Client: My target is a putative esterase from the Terrabacteria group: MALIRCDFHSEALGMGTAMTVLLPERADSTIGLTGSVPAGDPPMLYLLHGLSDDDTIWPRRTSIERYVAPLGLAVVMPQAGRSFYADEANGNRYWTFLSAELPEVCRSFFRLSQRREDTFVAGLSMGGYGAVKWALRDPGRFAAAASLSGALDVARRRDHPTSPVDPAVWRTAFGDRQVPGSDDDTVALLERAGAGCR

The starting nanobody is: QVQLVESGGGSVQAGGSLRLSCAASGSGFFLSDLGWYRQAPGKQRELVAAIDFLGFTNYADFVKGRFTISRDNAKNTVYLQMNSLKPEDTAVYYCKAGLMLYVPYGKPAEYWGQGTQVTVSS

Predicted structure:
């Protein structure tokens, strides 16, 4: 697979940012190696990092490339700081960046399937929360979403008895917002989706 | 819909080996946490081994070192290699796929196979 370190300007963030990208190699037939390259544009996975990580955690600390290579799957690993994938109350518009800008940037830079059936999102911890939030708020985009060890109940996580969110991190992301029942509450989003069945 | 089909169960003498397979269907199944559970007669179903989408494994204390879980994402299949089998390992073994949200179809769900019998004779 091709490994790409992409530095680019984000209009939503108003600054330079980075992402790590894995692409299926079209040259697999010339190499004669294990791996799958789809006949059309490859399916894709957005893979979201946790609170203490950045986009580099995935290729550096996991076997992600080995696991996706047989699938012919492109993987986009954006950087979102400690934002909880929110438009931060006292910071940058990471939700707008993730949910609106990033798909368009990826479409302009890379040959990727635009089909819902070929689009996935997953993440670890904070990234698991972000993945489920994105899929529930934009259900037309994704075939499936997964949370790996994610605390989906962010409101309860804030004051967790052994691993609370740092108050400064919470104030930056959410400020004085009422997260319970909001579009940042994945438990409430799940209940609403179940009640509204599509 | 996700379907899970176990195979590879059967009867074996103590000290023998079996390899369980669980074939899965469904788009995006590669994102699922996969596991093997077992249930002996009159007992509660218990975790044997689990493997997440990134390949991190977790084993019950009683099977560590004897059993190995693995997954093949190209074949949508999870395996349990069981070595050094004991009569206490006699149970129905179930494949589980966990907590993937199939959007827009609704809430996350757990999916279970029908189970495969493993019998270890003393």
């Amino acid at each position: 697979m091709a490994l790409i370190r992409c530095d680019f300007h984000s209009e939503a963030l108003g600054m330079g940012t980075a992402m790590t990208v894995l692409l299926p190699e079209r040259a697999d037939s010339t190499i004669g190696l294990t791996g799958s390259v789809p006949a059309g544009d490859p399916p894709m996975l957005y893979l979201l990092h946790g609170l203490s990580d950045d986009d580099t955690i995935w290729p550096r600390r996991t076997s992600i490339e080995r696991y996706v290579a047989p699938l012919g799957l492109a993987v986009v690993m954006p950087q979102a700081g400690r934002s909880f994938y929110a438009d931060e109350a006292n910071g940058n518009r990471y939700w707008t960046f993730l949910s609106a800008e990033l798909p368009e940037v990826c479409r302009s830079f890379f040959r990727l399937s635009q089909r819902r059936e070929d689009t996935f999102v997953a993440g670890l911890s904070m990234g698991g929360y972000g993945a489920v939030k994105w899929a529930l708020r934009d259900p037309g985009r994704f075939a499936a979403a997964a949370s790996l060890s994610g605390a989906l109940d962010v409101a309860r996580r804030r004051d967790h008895p052994t691993s609370p969110v740092d108050p400064a991190v919470w104030r930056t992301a959410f400020g004085d917002r009422q997260v319970p029942g909001s579009d940042d509450d994945t438990v409430a989003l799940l209940e609403r989706a179940g009640a509204g069945c599509r | 819909q996700v379907q899970l089909v176990e195979s590879g169960g059967g009867s074996v003498q103590a000290g023998g080996s079996l390899r369980l397979s669980c074939a899965a269907s469904g788009s995006g199944f590669f994102l699922s946490d996969l596991g093997w559970y077992r249930q002996a007669p009159g007992k509660q179903r218990e975790l044997v081994a689990a493997i997440d989408f990134l390949g991190f494994t977790n084993y019950a204390d009683f099977v560590k070192g004897r059993f190995t879980i693995s997954r093949d994402n190209a074949k949508n299949t999870v395996y349990l290699q069981m070595n050094s089998l004991k009569p206490e390992d006699t149970a129905v073994y179930y494949c589980k796929a966990g907590l993937m949200l199939y959007v827009p179809y609704g809430k996350p769900a757990e999916y279970w196979g029908q189970g495969t019998q493993v019998t270890v004779s003393s």

How does it sit?

Consultant: The structures and binding effects here all come from computation, not experiment. Numbering is sequential along each chain, not by antibody convention. In the binder's CDR1, Phe30 and Leu31 meet target Phe120. CDR2 lies against target Trp58, Thr62 and Ile64. In CDR3, Leu101 and Val103 form backbone hydrogen bonds with target Ala145 and Ala143, respectively.

Client: What does swapping the binder's phenylalanine 53 to leucine do?

Consultant: This CDR2 ring touches target Leu45, Leu47, Ile64 and Leu148. The swap is expected to enhance affinity and is kept. Leucine retains only Ile64, but binder Leu54 gains a backbone hydrogen bond with target Ser63, so a smaller side chain may let the loop settle.

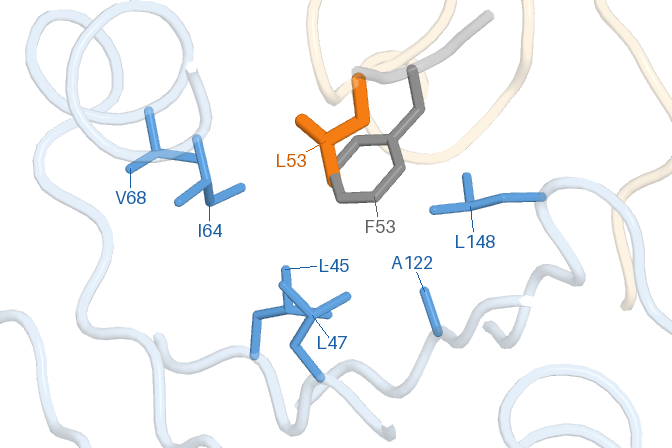
Phenylalanine 53 to leucine, old side chain gray and new orange, with target residues including Ile64 and Leu148 in blue. Each close-up shows one of several predicted models, with close polar atoms joined by dashes; only those that persist from model to model count as bonds in the text.

Client: And aspartate 52 to alanine?

Consultant: Asp52, in CDR2, has no steady target contact. The swap is expected to reduce affinity. Alanine only grazes target Tyr67 and the Ser63 bond disappears, suggesting that aspartate supports this loop arrangement.

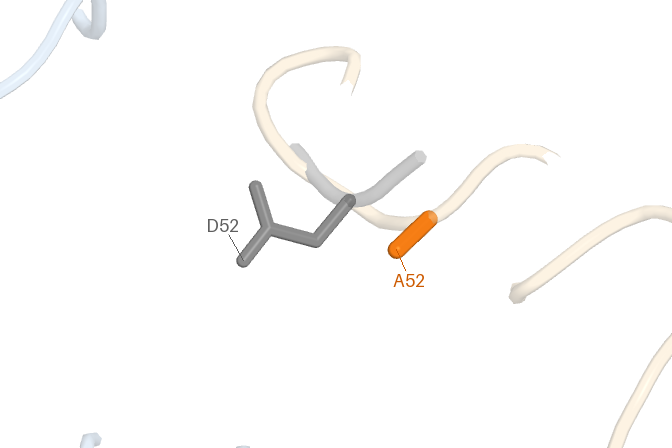
Aspartate 52 to alanine, with no target residue close enough to draw.

Client: Phenylalanine 56 to histidine, with lysine 107 to tyrosine?

Consultant: Phe56 in CDR2 rests on target Thr62, while Lys107 in CDR3 brushes Gly194. Reduced affinity is expected. Tyrosine sits more firmly on Gly194, but histidine loses Thr62 and the Ser63 bond goes, probably outweighing that gain.

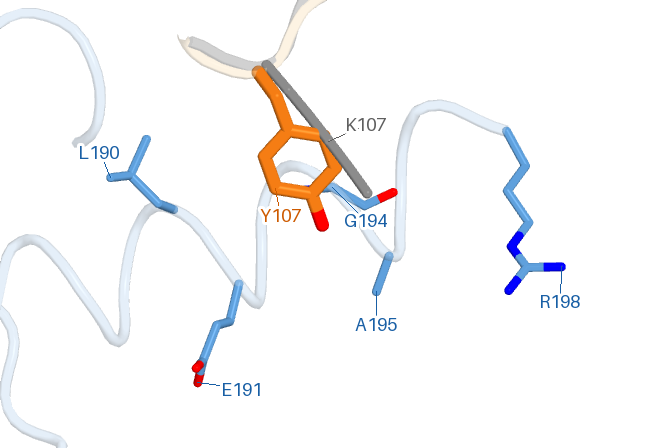
Lysine 107 to tyrosine, near target Leu190 and Gly194.

Client: Serine 27 to tyrosine, with leucine 99 to proline?

Consultant: Ser27 in CDR1 skims target Glu117, Phe120 and Ala143; Leu99 in CDR3 skims Ala146. Predicted affinity hardly changes, so neither is kept. Tyrosine hydrogen-bonds to the Glu117 backbone and proline still skims Ala146, so the added contact brings no evident net benefit.

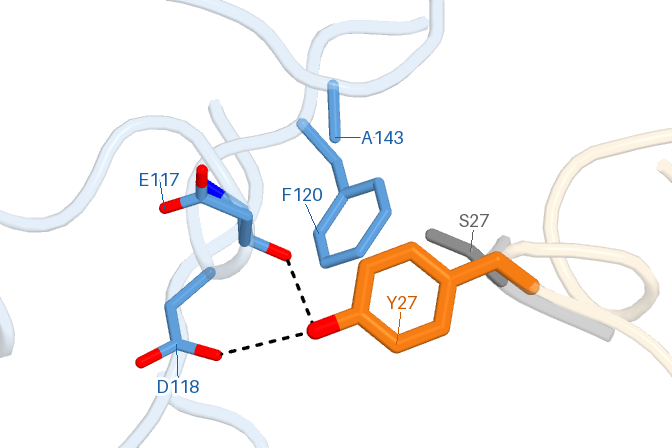
Serine 27 to tyrosine, beside target Glu117 and Ala143.

Client: What about tyrosine 102 to arginine and tyrosine 105 to glutamate?

Consultant: These CDR3 rings lie on target Ala144 and Cys197, respectively. The pair is expected to enhance affinity and joins the best design so far. Both new residues touch the target only lightly, so contacts don't explain the gain.

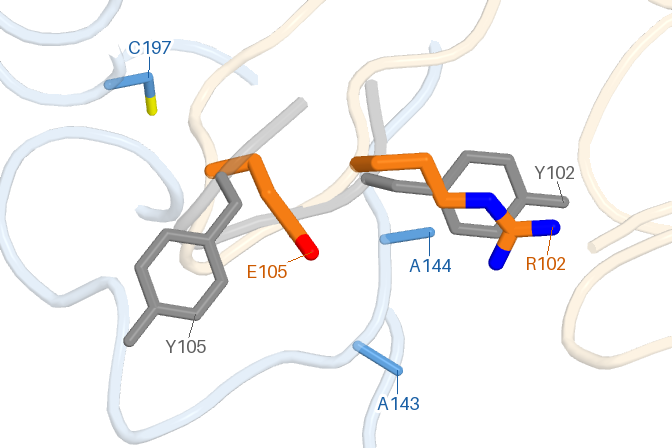
Tyrosine 102 to arginine and tyrosine 105 to glutamate, with target Ala143, Ala144 and Cys197.

Client: Leucine 53 to phenylalanine, glycine 98 to methionine and proline 104 to lysine?

Consultant: Leu53 touches target Ile64. In CDR3, Gly98 has no steady partner and Pro104 rests on target Pro139. This variant is expected to reduce affinity sharply. The binder shifts, phenylalanine meets Leu148 instead of Ile64, lysine leaves Pro139, and methionine finds no partner. Disturbed CDR2 packing may contribute.

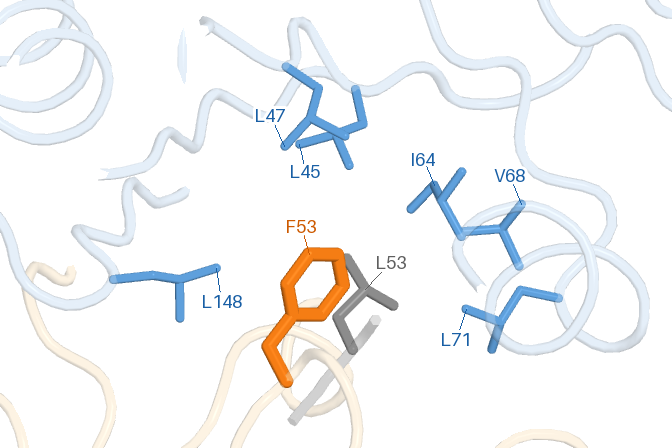
Leucine 53 to phenylalanine, among target Leu45, Ile64 and Leu148.

Client: Phenylalanine 30 to valine, aspartate 33 to leucine and valine 103 to tyrosine?

Consultant: Phe30 spans target Leu71, Leu73 and Phe120, Asp33 in CDR1 lacks steady contact, and Val103 nestles by target Pro139 and Phe142. The expected effect is reduced affinity. Tyr103 preserves that packing and Leu33 adds none, while Val30 reaches only Phe120, so lost hydrophobic coverage is a plausible cause.

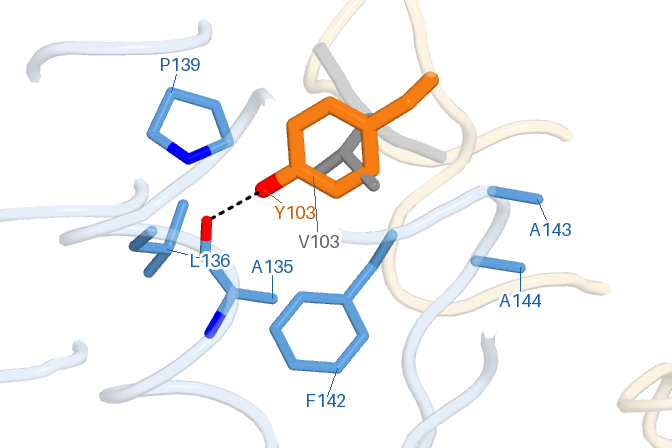
Valine 103 to tyrosine, beside target Ala135, Pro139 and Phe142.

Client: Just glycine 98 to methionine and proline 104 to lysine?

Consultant: Of the two, only proline has a steady partner, target Pro139. The pair is expected to reduce affinity. Lysine gives up that contact, and binder Val103 loses its hydrogen bond to target Arg116. The drop is milder than with Phe53 included, implicating that ring in the earlier loss.

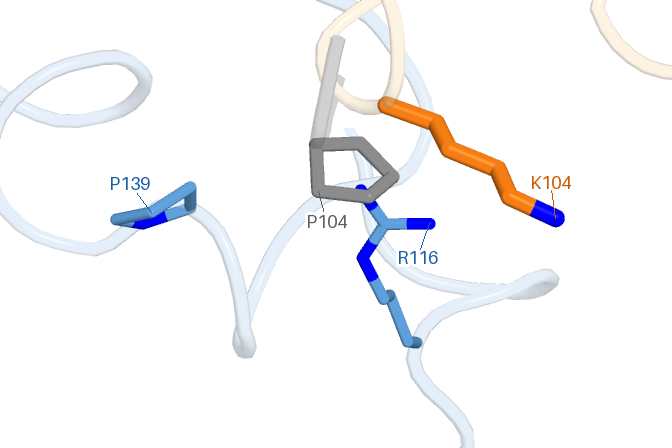
Proline 104 to lysine, with target Arg116 and Pro139.

Client: Serine 32 to threonine, with glycine 55 to valine?

Consultant: Ser32 in CDR1 grazes target Ala146, and Gly55 in CDR2 grazes Tyr67. A large reduction in affinity is expected. Threonine loses its contact, valine still grazes Tyr67, and binder Asn73 leaves target Pro70. These small changes explain little; branched side chains may strain the loops.

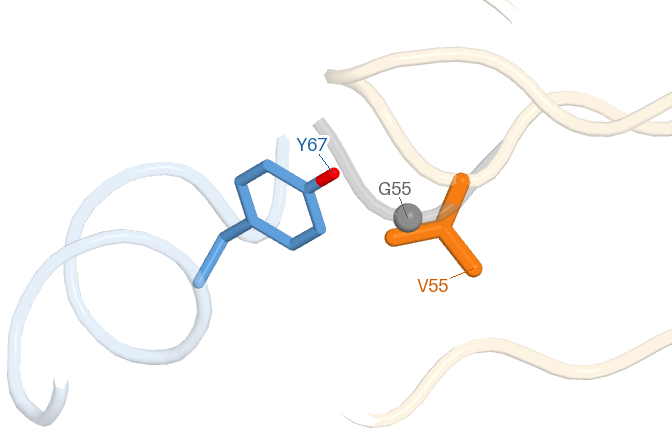
Glycine 55 to valine, beside target Tyr67.

Client: Serine 27 to alanine, aspartate 52 to asparagine and proline 104 to isoleucine?

Consultant: Ser27 skims the target around Phe120, Asp52 has no steady partner, and Pro104 meets Pro139. Together, the swaps are expected to reduce affinity. Alanine loses contact, asparagine brushes target Leu148, and isoleucine trades Pro139 for Arg116. Binder Val103 loses its Arg116 bond, perhaps loosening CDR3.

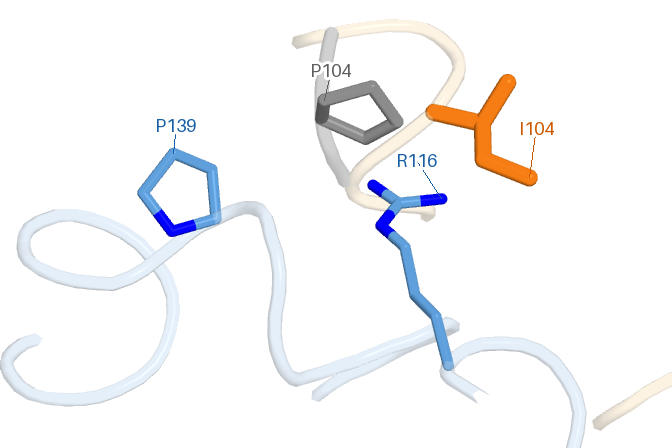
Proline 104 to isoleucine, with target Arg116 and Pro139.

Client: How about leucine 54 to tyrosine and phenylalanine 56 to proline?

Consultant: Leu54 contacts target Trp58, Thr62, Ile64 and Leu148, and Phe56 shares Thr62. Predicted affinity falls steeply. Tyrosine keeps leucine's partners, while proline loses Thr62. Proline's rigid backbone or tyrosine's bulk could be responsible.

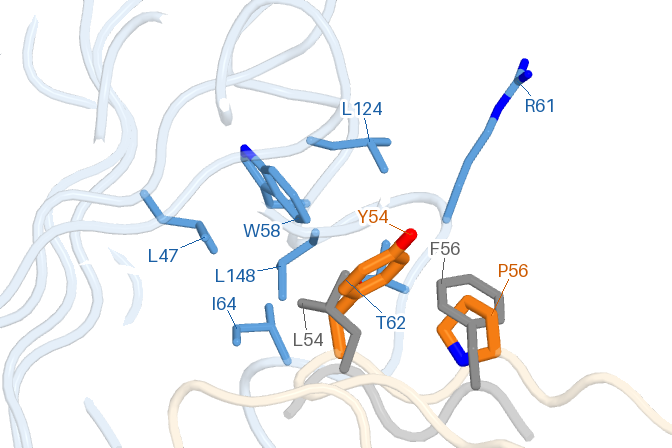
Leucine 54 to tyrosine and phenylalanine 56 to proline, near target Trp58, Thr62 and Ile64.

Client: Leucine 53 to phenylalanine with proline 104 to lysine, leaving Gly98 alone?

Consultant: The old residues touch target Ile64 and Pro139, respectively. This is expected to reduce affinity greatly. Phenylalanine keeps Ile64 and adds Leu148, but lysine leaves Pro139, and binder Leu31 and Asn73 lose contacts. The ring may fit at the expense of packing elsewhere.

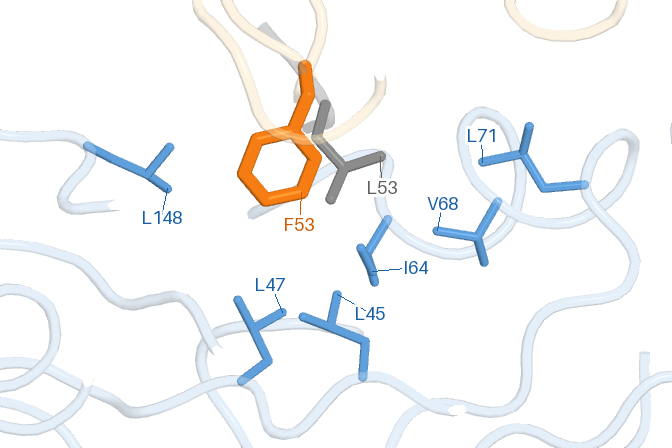
Leucine 53 to phenylalanine, near target Leu47, Ile64 and Leu148.

Client: Glycine 28 to leucine, aspartate 52 to alanine and proline 104 to lysine?

Consultant: Gly28 in CDR1 just reaches target Phe120, Asp52 has no steady partner, and Pro104 lies on Pro139. The trio is expected to enhance affinity and is carried forward. Leu28 covers target Phe120 and Ala144, Ala52 makes only slight contact, and Lys104 lies against Arg116. The binder shifts, bringing its Phe30 and Leu53 onto target Tyr67. Leu28's hydrophobic contact may be decisive, since the other swaps appeared in losing variants, but nothing isolates it.

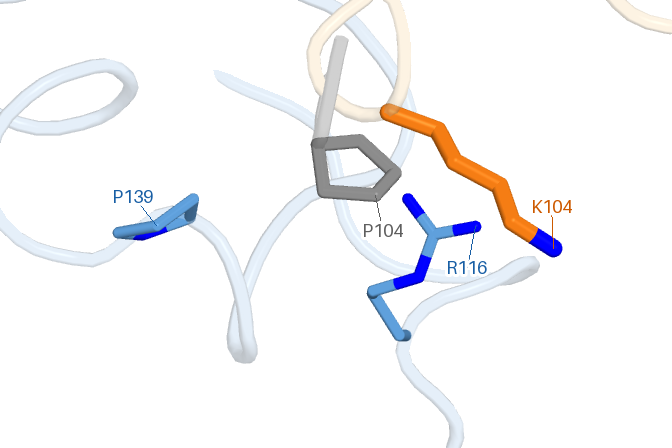
Proline 104 to lysine, near target Arg116 and Pro139.

Client: Leucine 53 to phenylalanine, with glycine 55 to serine?

Consultant: Leu53 now rests on target Tyr67, which Gly55 brushes. Affinity is expected to stay similar, so the best design so far stands. Serine still brushes Tyr67, while phenylalanine adds target Leu45, Leu47, Ala122 and Leu148. The shifted pose may accommodate the ring better.

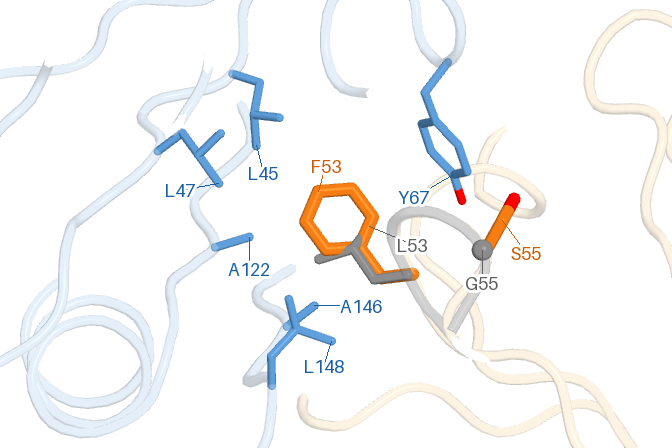
Leucine 53 to phenylalanine and glycine 55 to serine, with target Leu45, Tyr67 and Leu148.

Client: Phenylalanine 30 to tyrosine, with leucine 54 to arginine?

Consultant: Phe30 lies against target Tyr67, Leu71, Leu73 and Phe120; Leu54 against Trp58, Thr62, Ile64 and Tyr67. Greatly reduced affinity is expected. No reliable binding arrangement emerges, so the new contacts are unknown. Burying a hydroxyl or a charge in these largely nonpolar patches is probably costly.

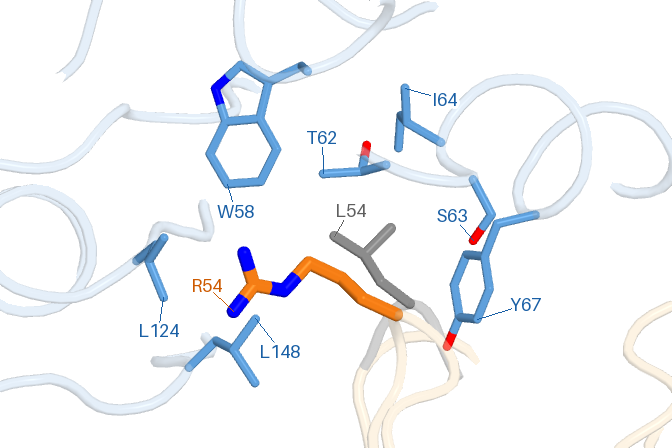
Leucine 54 to arginine, laid onto the earlier design's pose, near target Trp58, Ile64 and Tyr67.

Client: Which design is best overall?

Consultant: It carries Leu28, Ala52, Leu53, Arg102, Lys104 and Glu105, with a confidently modelled interface and predicted affinity far above the start: QVQLVESGGGSVQAGGSLRLSCAASGSLFFLSDLGWYRQAPGKQRELVAAIALLGFTNYADFVKGRFTISRDNAKNTVYLQMNSLKPEDTAVYYCKAGLMLRVKEGKPAEYWGQGTQVTVSS

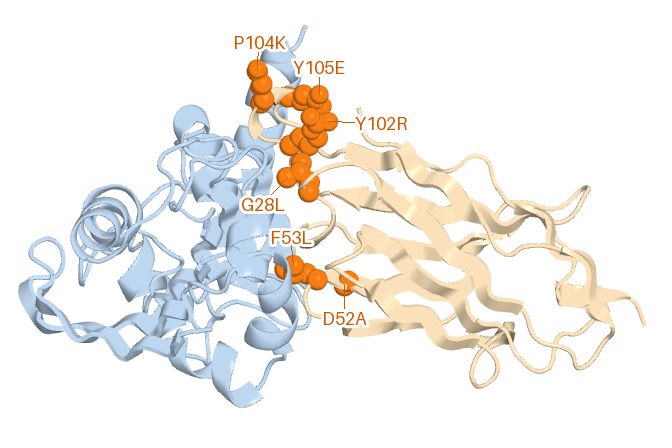
The final complex, target pale blue and binder pale orange, with side chains that differ from the start as orange spheres.

Client: So what does this target want?

Consultant: The predictions favor hydrophobic side chains backed by backbone hydrogen bonds. Binder Leu28, Phe30 and Leu31 cover target Phe120. Binder Leu53 and Leu54 meet target Tyr67, which also hydrogen-bonds with framework Arg71 and Asn73. Nonpolar Leu101 and Val103 in CDR3 pair with the target backbone at Ala145 and Ala143, while binder positions 102, 104 and 105 accept charge in the combinations kept.

They disfavor variants that shrink Phe30, add polarity or bulk at 30 and 54, or put valine at 55 or proline at 56, though each of those swaps came with others. At 53, leucine is the safer choice: phenylalanine can touch more of the target without improving predicted affinity.